# Side-chain swaps in a minibinder against a phosphohistidine phosphatase

Target, a Bacteroidota phosphohistidine phosphatase (possibly a single domain): MKTIYFVRHAKSSWEDPSLRDFQRPLNKRGLRDAPFMGKLLHAKGLAPDRIITSPAVRARTTAKFYAAAFQYPEAQVQEEPLIYEAFPEDILRLIEKFDPAWKVVYLFGHNPTWTTLANSFAETFIANIPTCGTFRVDAEVDDWAAFTAQTGRLSEFHYPKQYFS

Starting binder, 77 residues: MSDLTPEEMRRAVARFVRNMRALASFEEFTGAAARAYVQAMAEDDDDTPPEFRRFLKRILDAFDDPEALRRFLLRQR

Here is the predicted structure of the unmutated complex.
């Protein structure tokens, strides 16, 4: 079985107009949510064989909080520039190239693509993946090239609002 | 806060359109689902830049019929 946890980055800030989109940091809510969700997944989820993230500041920072919760070495968090402005098909092609030895991957990215990917694997329509939303997809396959919309099934969906008012 | 450059706006539109087209393959992506998706992105104050959010709100206002909205969006590139 191959498993991906798709994570939309935690909430970011628009407060500094001098920053480009790529550079936007997490806001105070994002700084609360990212470590909380990392701890939640450490307690309830599968440990990552690999953590892969968009290099955008907001996504990379979210990934580092999840890595810390799993005691996963920060230096081993893999940045993948392709994710930052990826279309859904780009993400599917990236998955095909994953190391065959990996069984569990955490993949940090952005909307709208994360919402589209969630729908590729879900049984019911999902209008939105919220910030720091985390959905698990399982595929009963031996090879990542076989991890597709036909083989993958969304099995878990967690987001901060489920746990905070 | 700043308005997007023309290139940044084109890339935001391209990502939106390509994601809409990917969703179009699902029978569950009805006019109502398309409206809900566009509404969610118009209200998304994180990955949807402010100028693009305003644009999406204008599109929502221009279409009373969700299926007409869905058809309009799927014709875009």
């Amino acid at each position: 079985m191959k498993t991906i946890y798709f994570v939309r980055h935690a909430k970011s800030s628009w407060e500094d107009p001098s920053l480009r989109d790529f550079q936007r940091p997490l806001n105070k809510r994002g700084l609360r949510d990212a470590p909380f969700m990392g701890k939640l997944l450490h307690a309830k989820g599968l440990a990552p064989d690999r953590i892969i993230t968009s290099p955008a500041v907001r996504a990379r920072t979210t990934a580092k909080f999840y890595a810390a919760a799993f005691q996963y070495p920060e230096a081993q968090v893999q940045e993948e520039p392709l994710i930052y402005e990826a279309f859904p098909e780009d993400i599917l092609r990236l998955i095909e190239k994953f190391d065959p030895a990996w069984k569990v991957v955490y993949l940090f990215g952005h909307n709208p693509t994360w919402t589209t990917l969630a729908n590729s694997f879900a049984e019911t329509f999902i209008a939105n993946i919220p910030t720091c939303g985390t959905f698990r997809v399982d595929a009963e396959v031996d090879d990542w090239a076989a991890f597709t919309a036909q083989t993958g099934r969304l099995s878990e969906f967690h987001y901060p609002k489920q746990y905070f008012s | 806060m700043s308005d997007l450059t023309p290139e940044e706006m084109r890339r935001a539109v391209a990502r939106f359109v390509r994601n809409m087209r990917a969703l179009a393959s699902f029978e569950e992506f009805t006019g109502a689902a398309a409206r809900a998706y566009v509404q969610a992105m118009a209200e998304d104050d994180d990955d949807t830049p402010p100028e693009f959010r305003r644009f999406l709100k204008r599109i929502l206002d221009a279409f009373d019929d969700p299926e007409a909205l869905r058809r309009f969006l799927l014709r875009q590139r």

In the starting model, the binder's acidic loop, Asp44 to Asp47, lay against a basic pocket formed by target Arg8, His9, Lys11, Arg24 and Arg58. Binder helix 1 ran past target Glu85, Phe87, Pro88 and Thr116, while helix 2 covered target Thr115, Phe125 and Asn128.

Every structure and binding outcome here was computed, not measured. Swaps were made in the binder, always on the best design so far, called the parent.

## 1. p.Asp47Glu

As for p.Asp47Glu, the binder ended up with far worse predicted binding. Loop residue Asp47 had formed salt bridges with target Arg8 and Arg58 and hydrogen bonds with His9 and the Asn111 backbone. Glutamate lost the Arg58 and backbone bonds, and binder Arg11 and Arg15 lost their salt bridges to target Glu85. The extra methylene probably misplaced the carboxylate. The parent stayed.

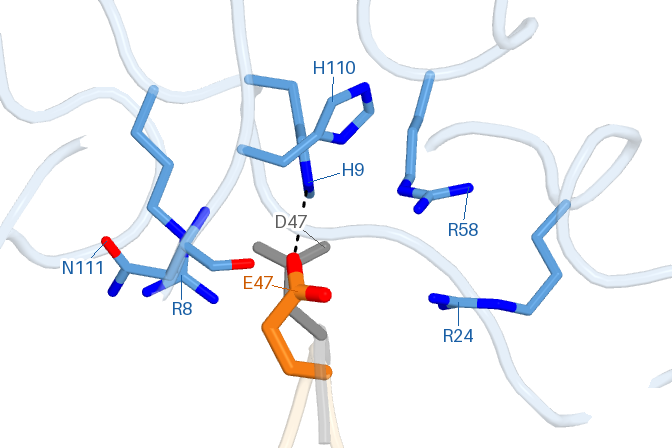
p.Asp47Glu near target Arg8, His9 and Arg58, with the old side chain gray, the new one orange and target residues blue. The close-ups each come from a single predicted structure, whose polar contacts are dashed; the description keeps to bonds found in a majority of the models.

## 2. p.Tyr37Glu

Computed for p.Tyr37Glu: much weaker binding. In helix 2, tyrosine had rested against target Thr115, whereas glutamate only grazed Ala127 and Asn128. Binder Met41 also left target Pro112. Despite some new contacts elsewhere, a charged side chain seemed a poor substitute for a ring on this uncharged surface. The swap was dropped.

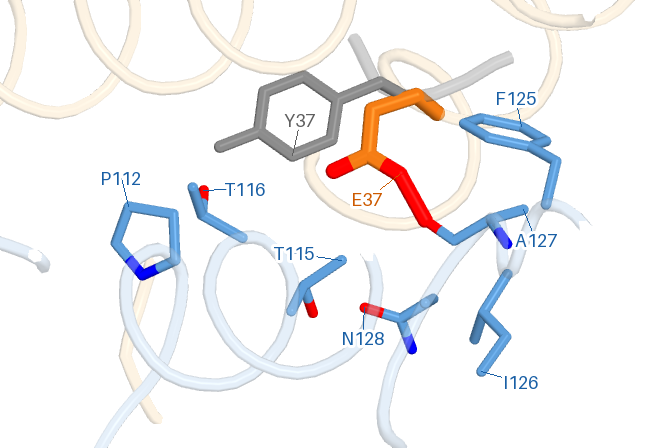
p.Tyr37Glu with target Thr115, Ala127 and Asn128.

## 3. p.Asp45Asn

When introduced into this binder, p.Asp45Asn had essentially no effect on predicted binding. The loop's salt bridge to target Lys11 became a hydrogen bond, and its backbone bond to target Trp14 persisted. The charge appeared dispensable here. The parent was retained.

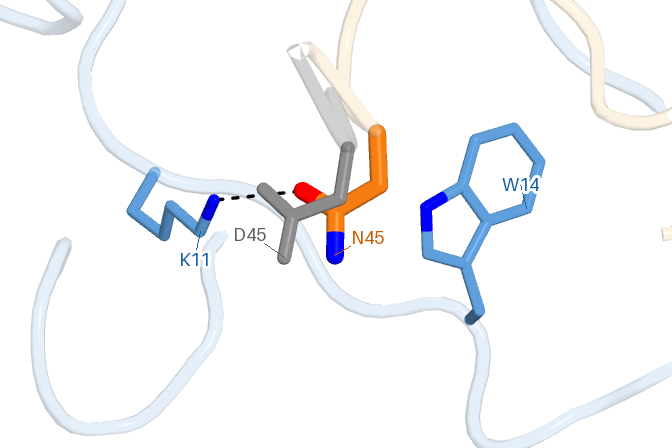
p.Asp45Asn beside target Lys11 and Trp14.

## 4. p.Asn19His

Against the target, the p.Asn19His form was predicted to perform better than the parent. This helix 1 position kept its hydrogen bond to target Thr116 and its packing on Pro88 and Pro112, and now also reached Phe87 and Thr113. The imidazole plausibly filled more space while remaining able to hydrogen-bond. Nearby, binder Arg15 traded its salt bridge with target Glu85 for a bond to that residue's backbone. This design became the parent.

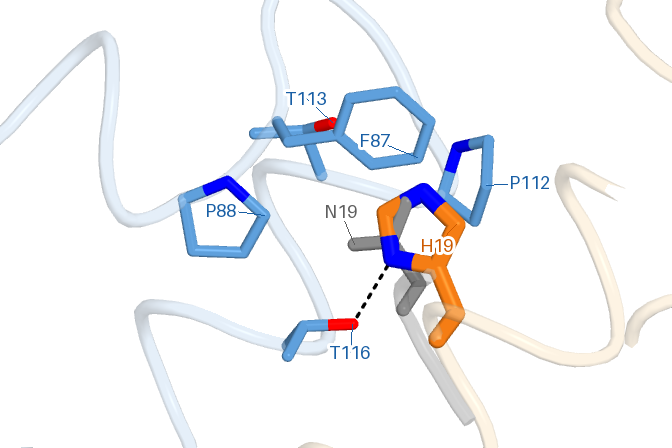
p.Asn19His among target Phe87, Pro88, Pro112, Thr113 and Thr116.

## 5. p.Phe26Leu

With p.Phe26Leu, the binder ended up binding better in the model. Phenylalanine, in the loop after helix 1, had touched target Asn119 and Ser120; leucine touched only Asn119. Contacts were lost rather than gained, so they did not explain the improvement. Leu26 was carried forward alongside His19.

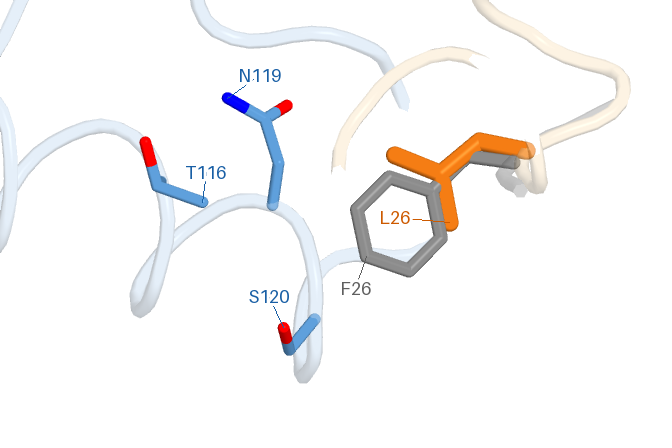
p.Phe26Leu near target Asn119 and Ser120.

## 6. p.His19Tyr + p.Ala40Ser

Computed for p.His19Tyr + p.Ala40Ser: weaker binding. Tyrosine kept histidine's packing partners, but its hydrogen bond went to target Thr113 instead of Thr116. Ser40, in helix 2, sat against target Asn128 as alanine had. Losing the Thr116 bond may have mattered, though neither swap was tested alone. Both were discarded.

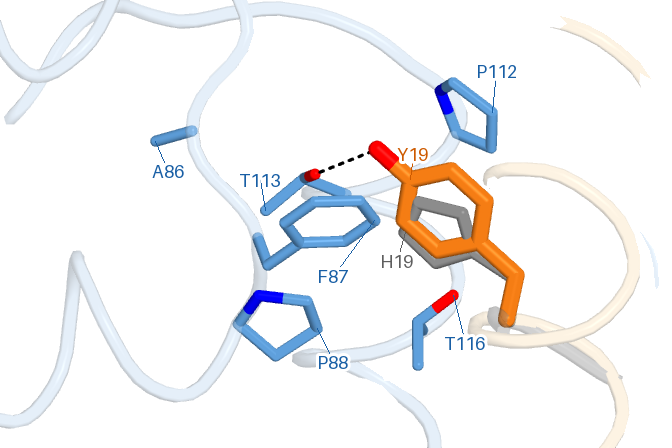
p.His19Tyr with target Phe87, Thr113 and Thr116.

## 7. p.Leu73Ile

Introducing p.Leu73Ile left predicted binding about the same. Neither side chain at this helix 4 position made lasting contact with the target, which probably explained the indifference. The parent stayed.

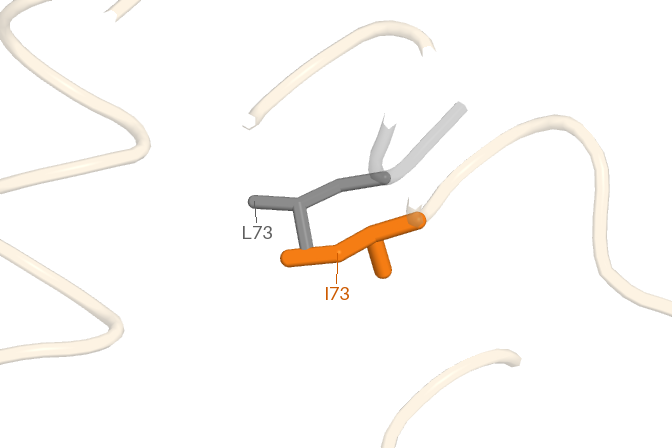
p.Leu73Ile, with no target residue close enough to draw.

## 8. p.Arg18Tyr + p.His19Phe

The p.Arg18Tyr + p.His19Phe form performed worse than the parent in the prediction. In helix 1, Tyr18 added packing on target Pro88 but replaced the salt bridge to Glu89 with a hydrogen bond. Phe19 covered histidine's neighbours yet could not hydrogen-bond to target Thr116. Extra ring contact apparently failed to repay the polar losses, although the swaps could not be judged separately. Neither was kept.

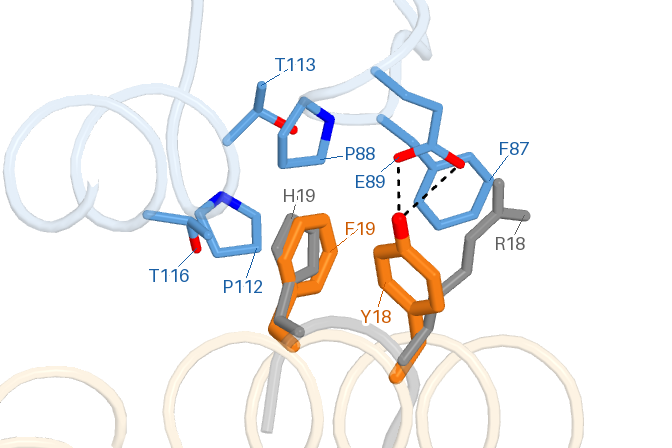
p.Arg18Tyr + p.His19Phe near target Phe87, Pro88, Glu89 and Thr116.

## 9. p.Arg18Met + p.Asp46Tyr

As for p.Arg18Met + p.Asp46Tyr, modelled binding ended up far worse. Met18 still touched target Phe87 but lost the Glu89 salt bridge. Loop residue Asp46 had been tied to target Ser12, Trp14 and Arg24; tyrosine instead lay against Asn111, Pro112 and Asn128. The binder shifted, and its Asp44 lost the salt bridge to target Arg8. A bulky neutral ring likely disrupted the loop's fit, but Met18 may have contributed. The parent stood.

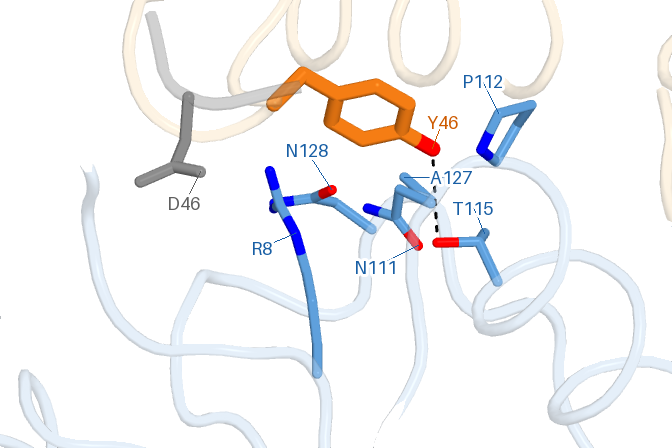
p.Asp46Tyr near target Arg8, Asn111, Pro112 and Asn128, with the old binder laid onto the new pose.

## 10. p.Arg15Tyr

Computed for p.Arg15Tyr: weaker binding. From helix 1, arginine had lain against target Glu85 and Phe87 and hydrogen-bonded to the Glu85 backbone. Tyrosine touched Phe87 and Pro112 but abandoned Glu85, suggesting that a long, positive hydrogen-bond donor suited this acidic spot. Arg15 was retained.

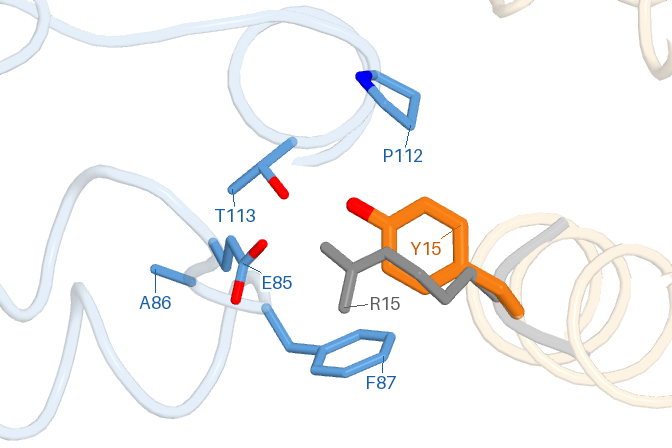
p.Arg15Tyr near target Glu85, Phe87 and Pro112.

## 11. p.Ala14Gly + p.Asp45Glu

Together, p.Ala14Gly + p.Asp45Glu had no clear effect on predicted binding. Binder position 14, in helix 1, had no steady target partner before or after. Glu45 lost the salt bridge to target Lys11 but kept the backbone bond to target Trp14, again suggesting that the bridge mattered little. The parent was unchanged.

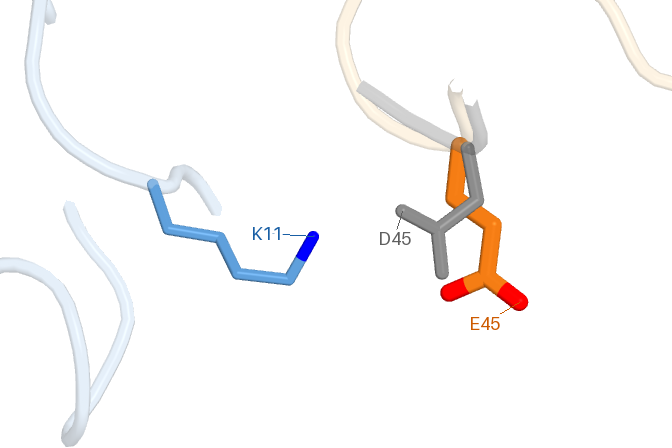
p.Asp45Glu beside target Lys11.

## 12. p.Arg15Leu + p.Ala40Thr

Against the target, the p.Arg15Leu + p.Ala40Thr form was predicted to perform far worse than the parent. Leucine held none of arginine's contacts with target Glu85 and Phe87, while Thr40 still met target Asn128. Binder His19, Leu23 and Leu26 also lost some packing. Design 10 made the loss of arginine the likelier cause, without clearing threonine. Both swaps were dropped.

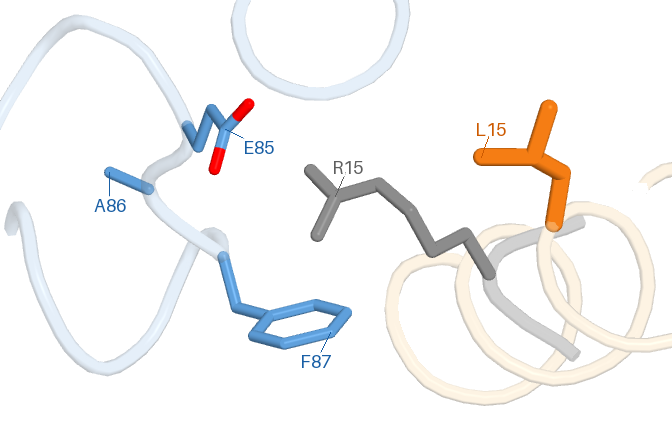
p.Arg15Leu near target Glu85, Ala86 and Phe87.

## 13. p.Leu23Thr

With p.Leu23Thr, the binder ended up with far weaker predicted binding. Leucine, in helix 1, had nestled against target Thr116 and Asn119. The shorter, more polar threonine only brushed Thr116, and binder His19 lost its hydrogen bond to that residue. Leucine's bulk probably helped seat the helix, and it was retained.

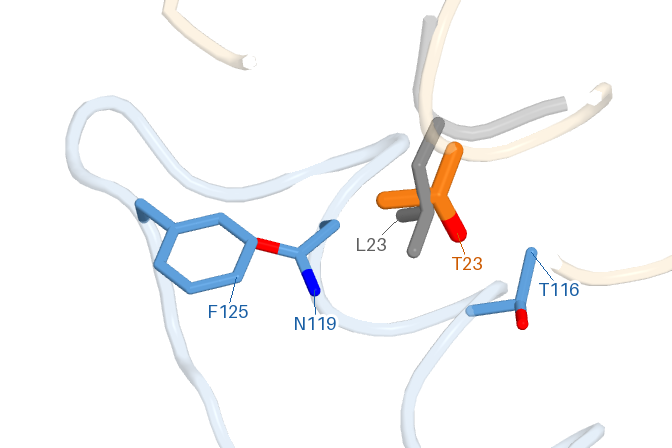
p.Leu23Thr near target Thr116 and Asn119.

## 14. p.Ala22Phe + p.Ala33Gln

Computed for p.Ala22Phe + p.Ala33Gln: tighter binding. In helix 1, Ala22 had scarcely reached target Thr116, whereas phenylalanine spread over Pro88, Glu89 and Thr116. Gln33, in helix 2, lay against target Phe125 as alanine had. Binder Tyr37 gained a hydrogen bond to target Thr116, and Met41 regained contact with target Pro112. The ring plausibly filled a gap, but neither swap could be credited alone. Both entered the new parent.

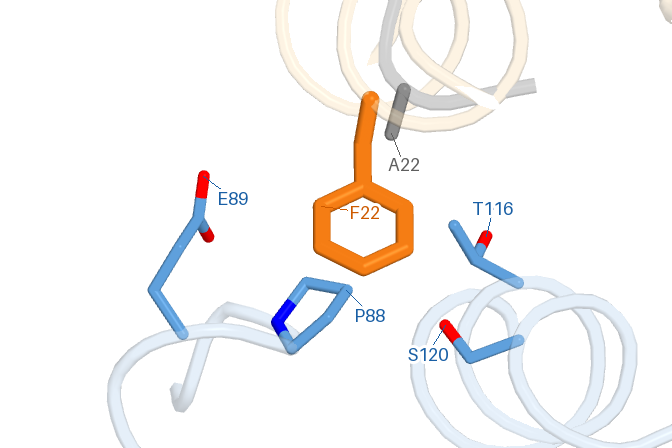
p.Ala22Phe with target Pro88, Glu89 and Thr116.

## 15. p.Met1Glu

When introduced, p.Met1Glu made no appreciable difference to modelled binding. The binder's N-terminal residue had no persistent target contact in either form, so the new charge presumably found no partner. The parent stayed.

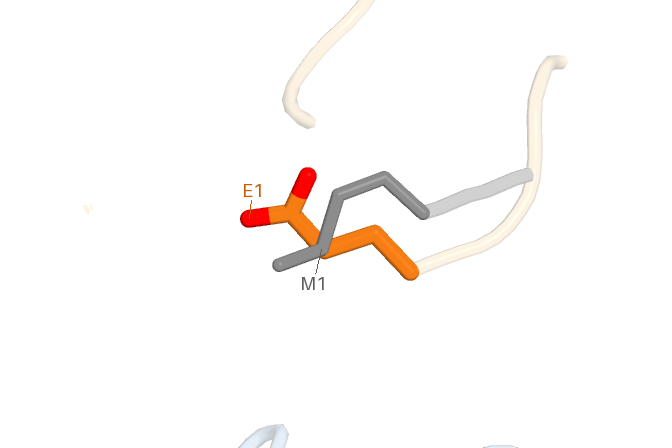
p.Met1Glu, with no target residue near enough to show.

## 16. p.Arg71Ala

The p.Arg71Ala form was predicted to perform on a par with the parent. Neither arginine nor alanine at this helix 4 position engaged the target steadily, so trimming the side chain apparently cost nothing at the interface. The swap was not kept.

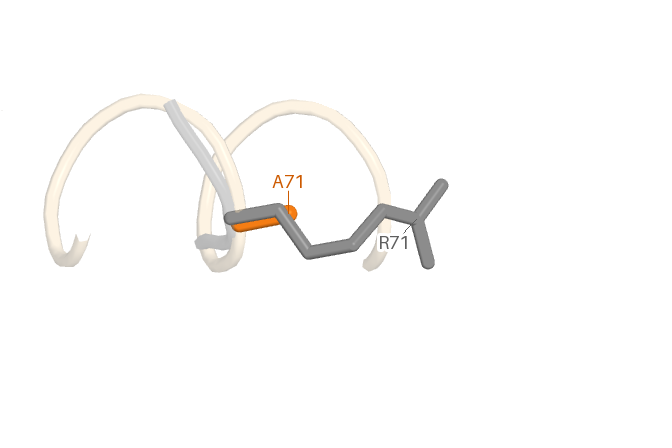
p.Arg71Ala, with no target residue within drawing range.

## The resulting binder

Design 14 was the best overall, carrying p.Asn19His + p.Ala22Phe + p.Phe26Leu + p.Ala33Gln. Its interface was modelled with confidence, and its predicted binding was far better than that of the starting binder.

Final sequence: MSDLTPEEMRRAVARFVRHMRFLASLEEFTGAQARAYVQAMAEDDDDTPPEFRRFLKRILDAFDDPEALRRFLLRQR

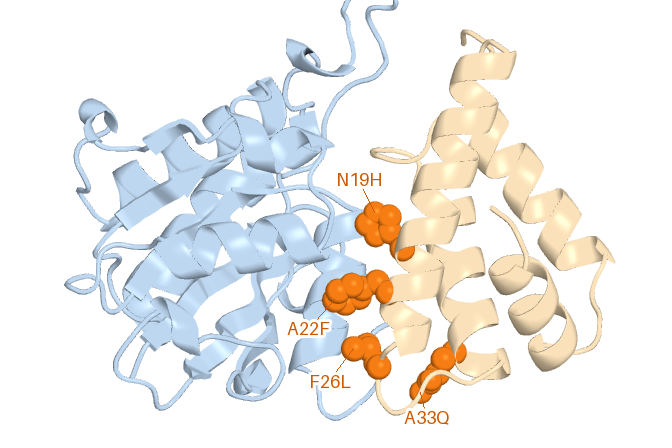
The final complex, with the target pale blue, the binder pale orange and side chains that differ from the start as orange spheres.

## What this target wants

The predictions favored short acidic side chains in the target's basic pocket: binder Asp47 against Arg8, His9 and Arg58, and probably Asp46 against Ser12 and Arg24. Binder position 45 tolerated losing its salt bridge, and swaps away from the interface changed little.

Along binder helix 1, they favored arginine at 15 facing target Glu85, histidine at 19 combining ring packing with a hydrogen bond to target Thr116, and leucine at 23 against target Thr116 and Asn119. Leucine was preferred to phenylalanine at 26, for unclear reasons. Phe22, covering target Pro88, was favored together with Gln33. In helix 2, tyrosine at 37 suited the surface around target Thr115 and Phe125.

The models argued against lengthening binder Asp47, shrinking Leu23, making Tyr37 acidic or replacing Arg15 with an uncharged side chain. On the less certain evidence of paired swaps, they also disfavored a bulky ring at 46 and rings at 19 that give up the hydrogen bond to target Thr116.